A binder at this site had to cover an exposed phenylalanine and its small nonpolar neighbours on a helix, while also satisfying the polar backbone of an adjacent loop and the charge of a nearby lysine. The target was redox-active disulfide protein 2 from Bacillota, or possibly one domain of it.

Target sequence: MNRVYKVLGSGCAKCQKLEENLKEALSQNGENAEVEHVTDFAEIARYGVMSTPALVVDENVVSMGKVLTVDEIKNII

The starting binder was a nanobody: QVQLVESGGGLVQPGGSLRLSCAASGFASAGLILLYMGWFRQAPGQGLEAVAAINLRRGTLYYADSVKGRFTISRDNSKNTLYLQMNSLRAEDTAVYYCAAMAVSEEDSDTHYIYWGQGTLVTVSS

Here is the predicted structure of the unmutated complex.
Amino acid sequence: MNRVYKVLGSGCAKCQKLEENLKEALSQNGENAEVEHVTDFAEIARYGVMSTPALVVDENVVSMGKVLTVDEIKNII
Amino acid sequence: QVQLVESGGGLVQPGGSLRLSCAASGFASAGLILLYMGWFRQAPGQGLEAVAAINLRRGTLYYADSVKGRFTISRDNSKNTLYLQMNSLRAEDTAVYYCAAMAVSEEDSDTHYIYWGQGTLVTVSS
Repeated sequence: MNRVYKVLGSGCAKCQKLEENLKEALSQNGENAEVEHVTDFAEIARYGVMSTPALVVDENVVSMGKVLTVDEIKNII
Repeated sequence: QVQLVESGGGLVQPGGSLRLSCAASGFASAGLILLYMGWFRQAPGQGLEAVAAINLRRGTLYYADSVKGRFTISRDNSKNTLYLQMNSLRAEDTAVYYCAAMAVSEEDSDTHYIYWGQGTLVTVSS
């Protein structure tokens, strides 16, 4: 069963870097997963986050307001 | 400091109307630029639902399908107050309504912040 990962943010440089790091972490772990970048204000806010970029794993917010490194992501997922 | 304060909630019969207000303060003095504002609601035992939103730069509007034609989002000329006019209210509109705003720092445009009000209760009951 593939997990769904979402990066919440308006498409800024930090959001792009977080998405890149997430994809690299998934690749290093050999996980075939869906990655979505959510940029719409209404959808981002529905998660209840107070800052972006934010990382969501299977509808759970696991990080907000920072760009996690590849290693940090691997330790969370 | 930075604050969103909702008002205008209450008890109303089905078919009635209410107008919610959200007073925004402190953003400019905190070096924040407002990008979006919107109304969200949460009914008992439910997740948070986006009701209506406005892109403050472009003026484009969003409405949930469930409220189209009945609710109107608007903003006064001072740009400090957001409104939600709710007409033809139904029992399913019963929820706590929250105002939210997305802002960006003038100094760090790569981080966006979302601020939330305390909520105002709307009860639609016969």

Numbering ran sequentially along each chain, not by an antibody scheme. All structures and binding changes were computed, not measured.

In the starting model, the binder's framework and its three variable loops (CDR1 to CDR3) gathered around target Phe41, Ala42 and Ala45. CDR3 also paired with the backbone of target Met50 and Thr52 and reached target Lys14. Each mutant was built on the running best, initially this design.

The first mutant, Asp108Gln+His112Tyr+Tyr113Ile, altered CDR3. Asp108 had formed a salt bridge with target Lys14, His112 had hydrogen-bonded to target Ser10 and Thr52, and Tyr113 had rested on target Ser51. Predicted recognition was poorer than in the running best. No reliable pose emerged, and no single mutation could be blamed.

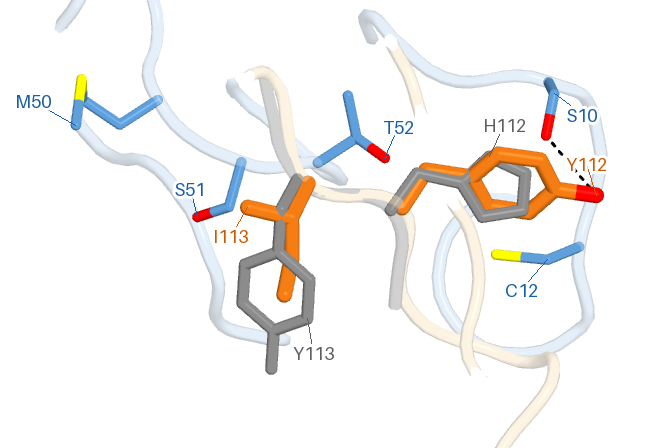
His112Tyr and Tyr113Ile, with old side chains in gray, new ones in orange, and target residues including Ser10, Ser51 and Thr52 in blue. Only one of the repeated predictions is pictured each time, with dashes for its possible hydrogen bonds; only those that persist from model to model count as bonds in the text.

Ile114Leu changed a CDR3 residue that lay against target Ala45 and Met50 and shared a backbone hydrogen bond with the latter. Modelled binding worsened. Leucine kept those contacts, but binder Leu48 lost touch with target Arg46, suggesting that moving the side-chain branch shifted the fit.

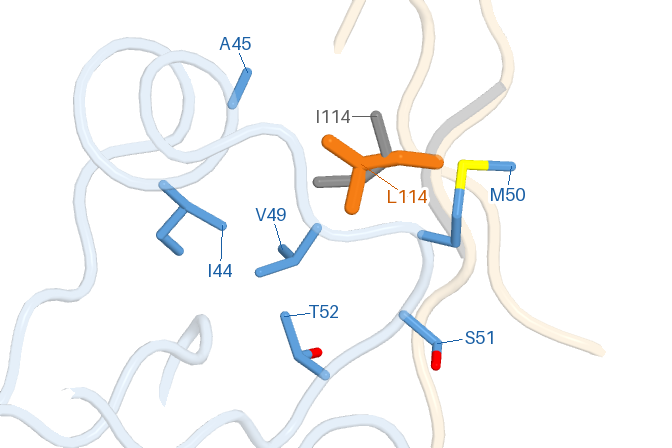
Ile114Leu beside target Ala45 and Met50.

Gly38Asp put an acid in CDR1, where glycine had only grazed target Phe41. The computed outcome, against the running best, was a large loss. The binder could not be placed with confidence; a charge crowded against an aromatic ring was a plausible cause.

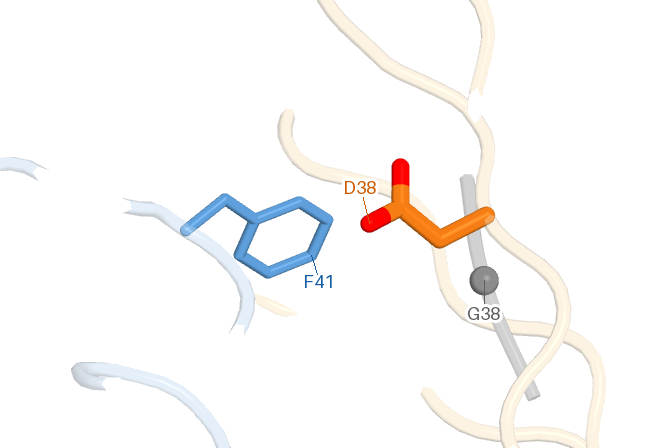
Gly38Asp near target Phe41.

Met102Ile replaced a flexible CDR3 side chain that touched target Phe41 and Ile44. In this variant, predicted recognition was far poorer, with no dependable pose. Both residues are nonpolar, so the likelier problem was shape, as isoleucine branches right beside the backbone.

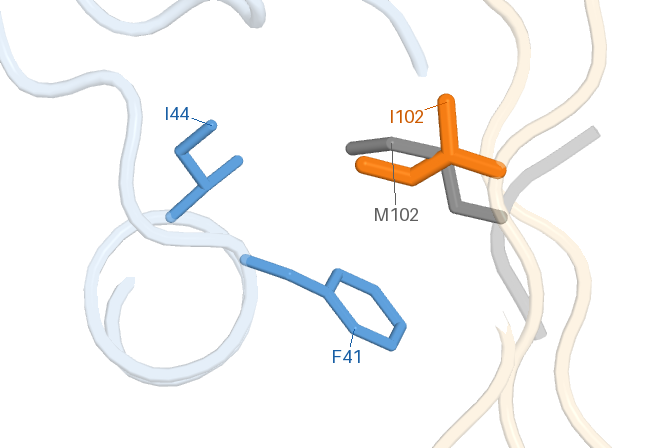
Met102Ile with target Phe41 and Ile44.

Ala53Gly removed a CDR2 methyl group that sat against target Phe41. The computed verdict was weaker binding. The new contacts were uncertain, but lost packing or a looser backbone could have been responsible.

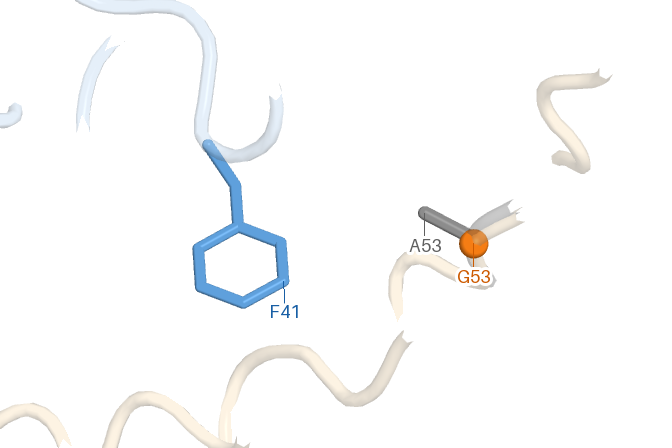
Ala53Gly next to target Phe41.

Gly38Ala added just a methyl group at the glycine that brushed target Phe41. The predicted result was a large loss, without a trustworthy pose. Since neutral alanine fared badly too, lack of room or a need for glycine's backbone freedom explained this position better than charge did.

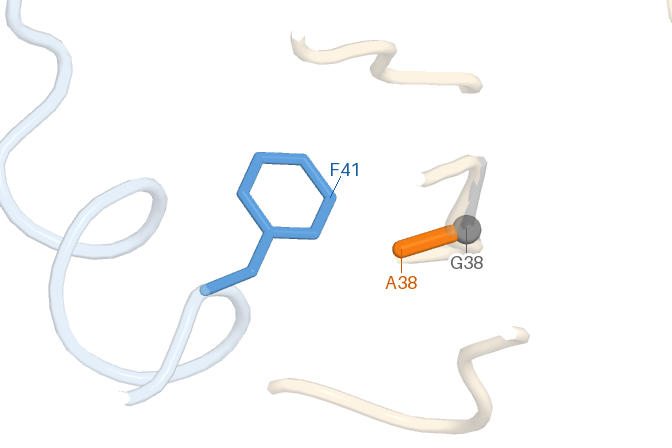
Gly38Ala near target Phe41.

Leu61Thr changed a CDR2 residue with no lasting target contact. Predicted recognition was about equal to that of the running best. Threonine also stayed off the target, which probably explained the indifference, and it was not kept.

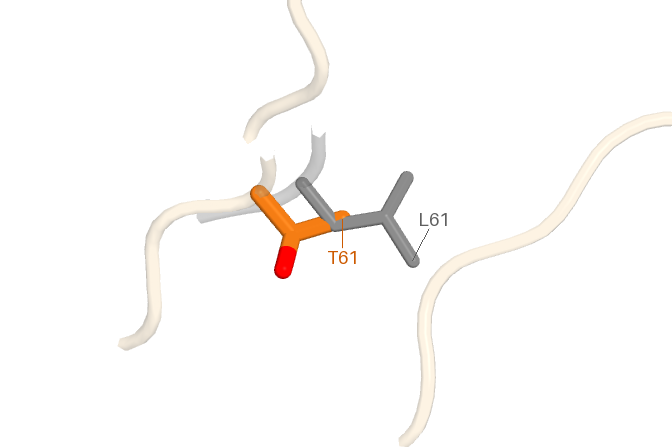
Leu61Thr, with no target residue close enough to draw.

Tyr36Glu+Gly38Asn+Asp108Gly replaced a CDR1 ring lying on target Phe41, the glycine skimming that same residue, and the acid paired with target Lys14. Modelled binding worsened, and no clear pose was found. Losing Gly38 was a reasonable suspect, though its effect was not isolated.

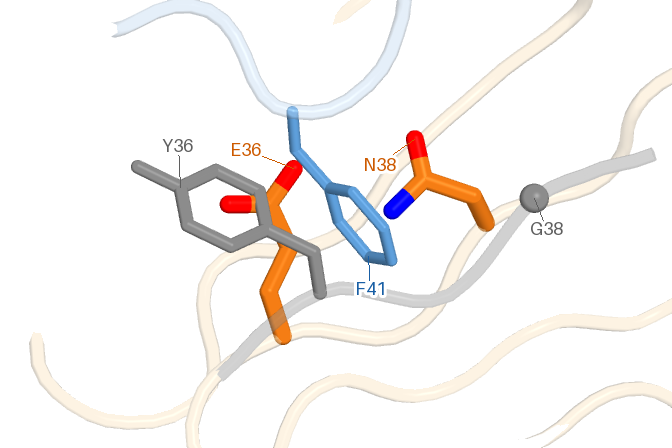
Tyr36Glu and Gly38Asn around target Phe41.

Tyr36Gln+Gly38Arg+Tyr113His changed the same two neighbours of target Phe41, along with the tyrosine on target Ser51. The computed outcome was a large loss. The complex was too uncertain to interpret, although arginine seemed unlikely to fit where alanine had not.

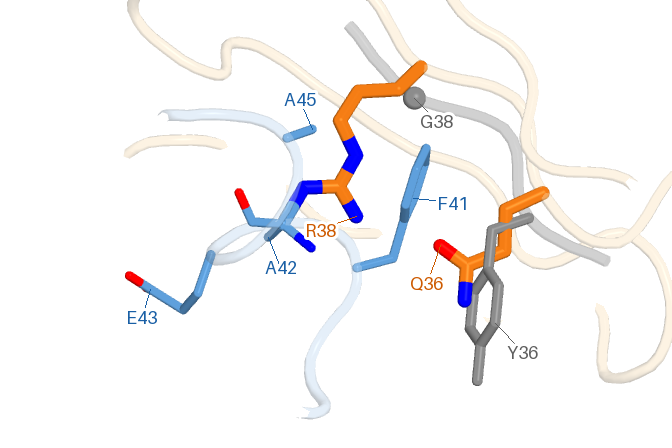
Tyr36Gln and Gly38Arg with target Phe41, Ala42, Glu43 and Ala45.

Tyr36Phe took the hydroxyl off the ring that met target Phe41. Predicted recognition roughly matched the running best, so tyrosine stayed. Phenylalanine preserved the contact, implying that the hydroxyl contributed little.

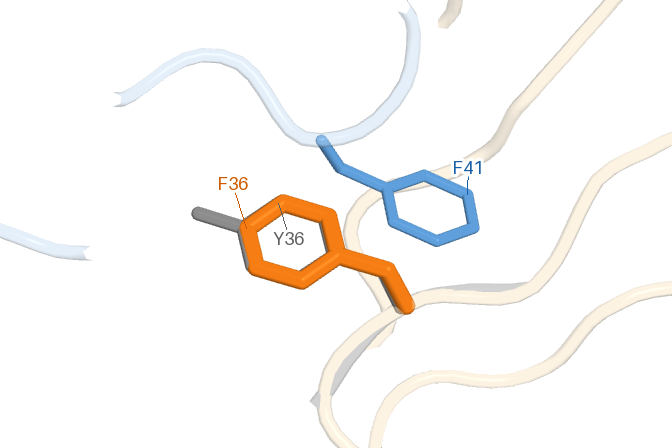
Tyr36Phe beside target Phe41.

Met102Tyr put a ring in place of the methionine touching target Phe41 and Ile44. Modelled binding held steady, and the mutation was not adopted. Tyrosine still met target Phe41 but traded Ile44 for a hydrogen bond to Thr52, while binder Asp110 gained one to the backbone of target Ala13. The gains and the loss may have cancelled.

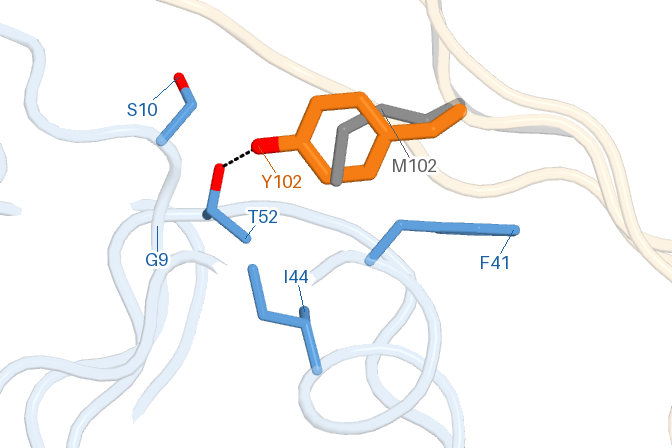
Met102Tyr with target Phe41, Ile44 and Thr52.

Tyr36Val+Met37Thr+Asp108Leu altered the ring on target Phe41, a methionine at that residue's fringe, and the partner of target Lys14. The predicted outcome was a large loss, with no credible pose. Removing aromatic packing and a salt bridge together might have accounted for it.

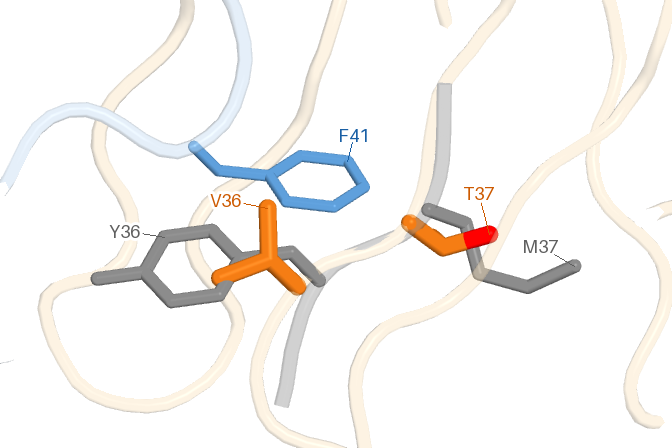
Tyr36Val and Met37Thr near target Phe41.

Tyr36His exchanged the tyrosine against target Phe41 for a smaller, more polar ring. Predicted recognition improved, and this mutant became the running best. Histidine touched the same residue, so the contacts did not explain the gain; perhaps the compact ring fitted more easily.

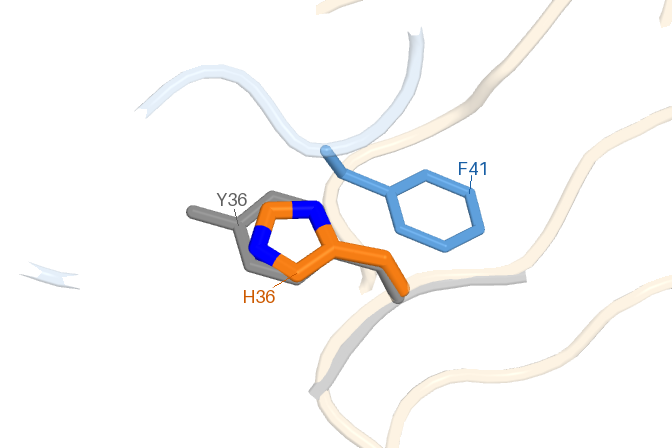
Tyr36His beside target Phe41.

Ala30Ser+Met102Glu+Ser109Pro was made on that His36 design. Of the old residues, only Met102 had steady contacts, with target Phe41 and Ile44. The computed verdict was improved binding, and all three mutations were carried forward. Glu102 touched only target Phe41, Ser30 and Pro109 made no steady contact, and binder Tyr113 regained a contact with target Ser51 that had lapsed. Proline may have stiffened CDR3, or glutamate may have suited its place, but the credit could not be divided.

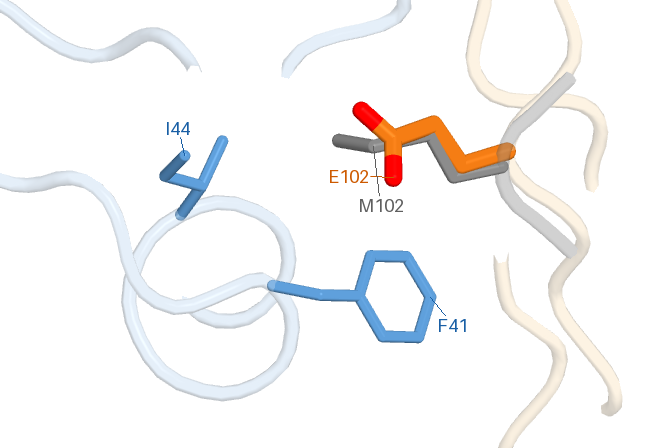
Met102Glu with target Phe41 and Ile44.

Ile114Met lengthened the side chain seated on target Ala45 and Met50. Against the running best, the predicted outcome was a large loss. Yet methionine kept those contacts and the backbone hydrogen bond, and also reached target Phe41 and Val49. Wider contact evidently did not ensure a better fit; isoleucine's rigid, β-branched shape may have supported the backbone pairing better than methionine or leucine.

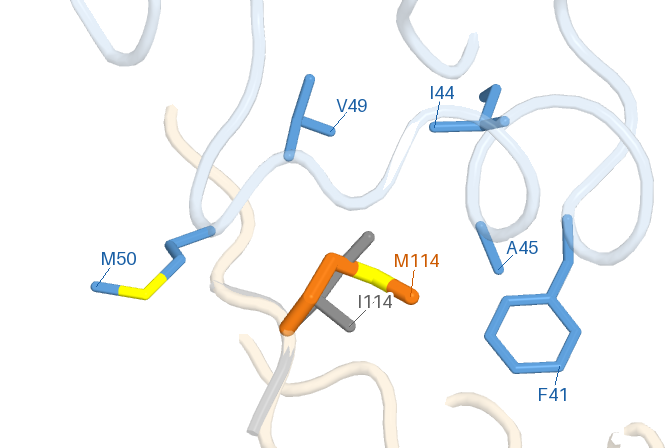
Ile114Met among target Phe41, Ala45, Val49 and Met50.

Ala103Gly trimmed a CDR3 residue that had no persistent target contact. Predicted recognition improved, making this the running best. Glycine made no steady contact either, so any benefit was presumably indirect, perhaps through an easier loop conformation.

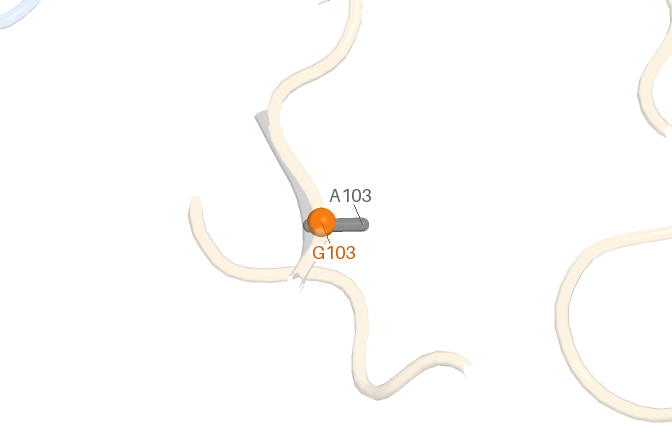
Ala103Gly, with no target residue close enough to draw.

Tyr62Met+Glu102Ile+Ile114Pro changed residues that touched, respectively, target Ala42, Phe41, and Ala45 with Met50. Modelled binding worsened sharply, leaving no reliable pose. Proline lacks an amide hydrogen and could have disrupted the backbone pairing, while isoleucine at 102 had already fared badly alone.

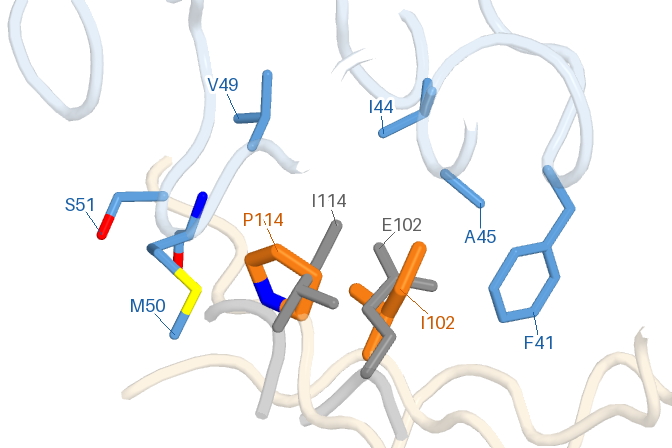
Glu102Ile and Ile114Pro with target Phe41, Ala45 and Met50.

Asp110Trp replaced a small CDR3 acid lying against target Cys12 and Lys14. The computed outcome was a large loss. No pose was convincing, but the indole's bulk and the removal of a negative charge near the lysine were both possible causes.

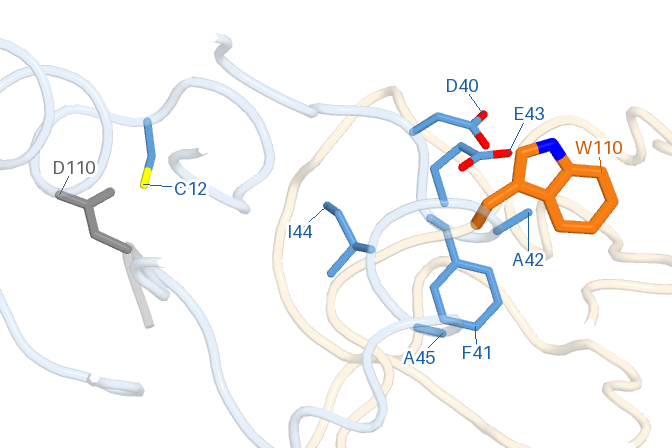
Asp110Trp laid onto the earlier design's pose, with target Cys12 and Asp40 through Ala45.

His36Asp+Glu102Met+His112Tyr changed two residues on target Phe41 and the histidine whose backbone bonded to target Thr52. Predicted recognition was far poorer than in the running best. Those contacts all survived, and Tyr112 added packing and a hydrogen bond with target Ser10, so contacts did not explain the loss. Burying an aspartate at 36 was one possible cost.

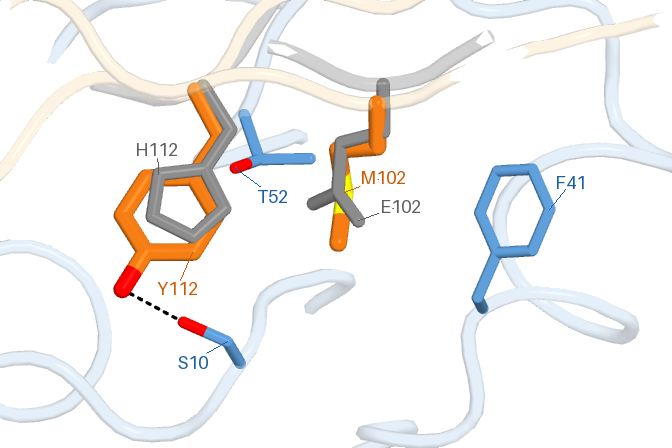
Glu102Met and His112Tyr with target Ser10, Phe41 and Thr52.

The best design overall carried Ala30Ser+Tyr36His+Met102Glu+Ala103Gly+Ser109Pro. It was predicted to bind far better than the start, with moderate confidence in its interface.

Final sequence: QVQLVESGGGLVQPGGSLRLSCAASGFASSGLILLHMGWFRQAPGQGLEAVAAINLRRGTLYYADSVKGRFTISRDNSKNTLYLQMNSLRAEDTAVYYCAAEGVSEEDPDTHYIYWGQGTLVTVSS

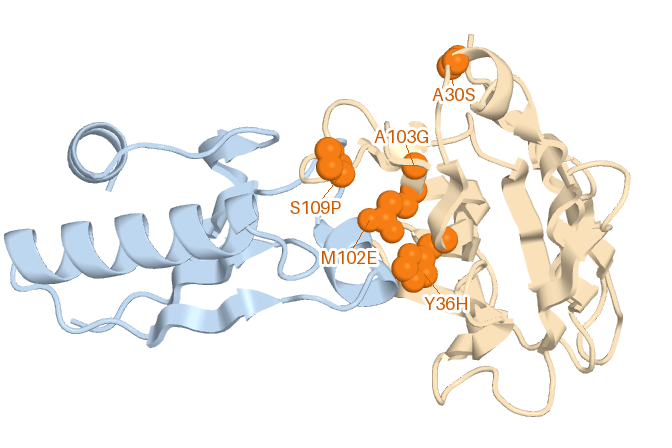
The whole final complex, with the target pale blue, the binder pale orange, and side chains that differ from the start as orange spheres.

The predictions favored a close enclosure of target Phe41 by binder His36, Phe40, Ala53 and Glu102. That meant a ring at 36, preferably histidine, a methyl at 53, and glycine at nearby 38. Position 102 accepted methionine, tyrosine or, alongside other mutations, glutamate, none of them β-branched. Binder Leu48, Ala50, Tyr62 and Trp116 covered more of the helix, though none was tested alone.

In CDR3, the predictions favored isoleucine at 114, backbone pairing from 112 and 114 to target Thr52 and Met50, and the small polar residues Asp108, Asp110 and Thr111 around target Lys14, with glycine at 103 away from the contact surface. They argued against giving 38 a side chain, or placing glycine at 53, isoleucine at 102, tryptophan at 110, or leucine or methionine at 114.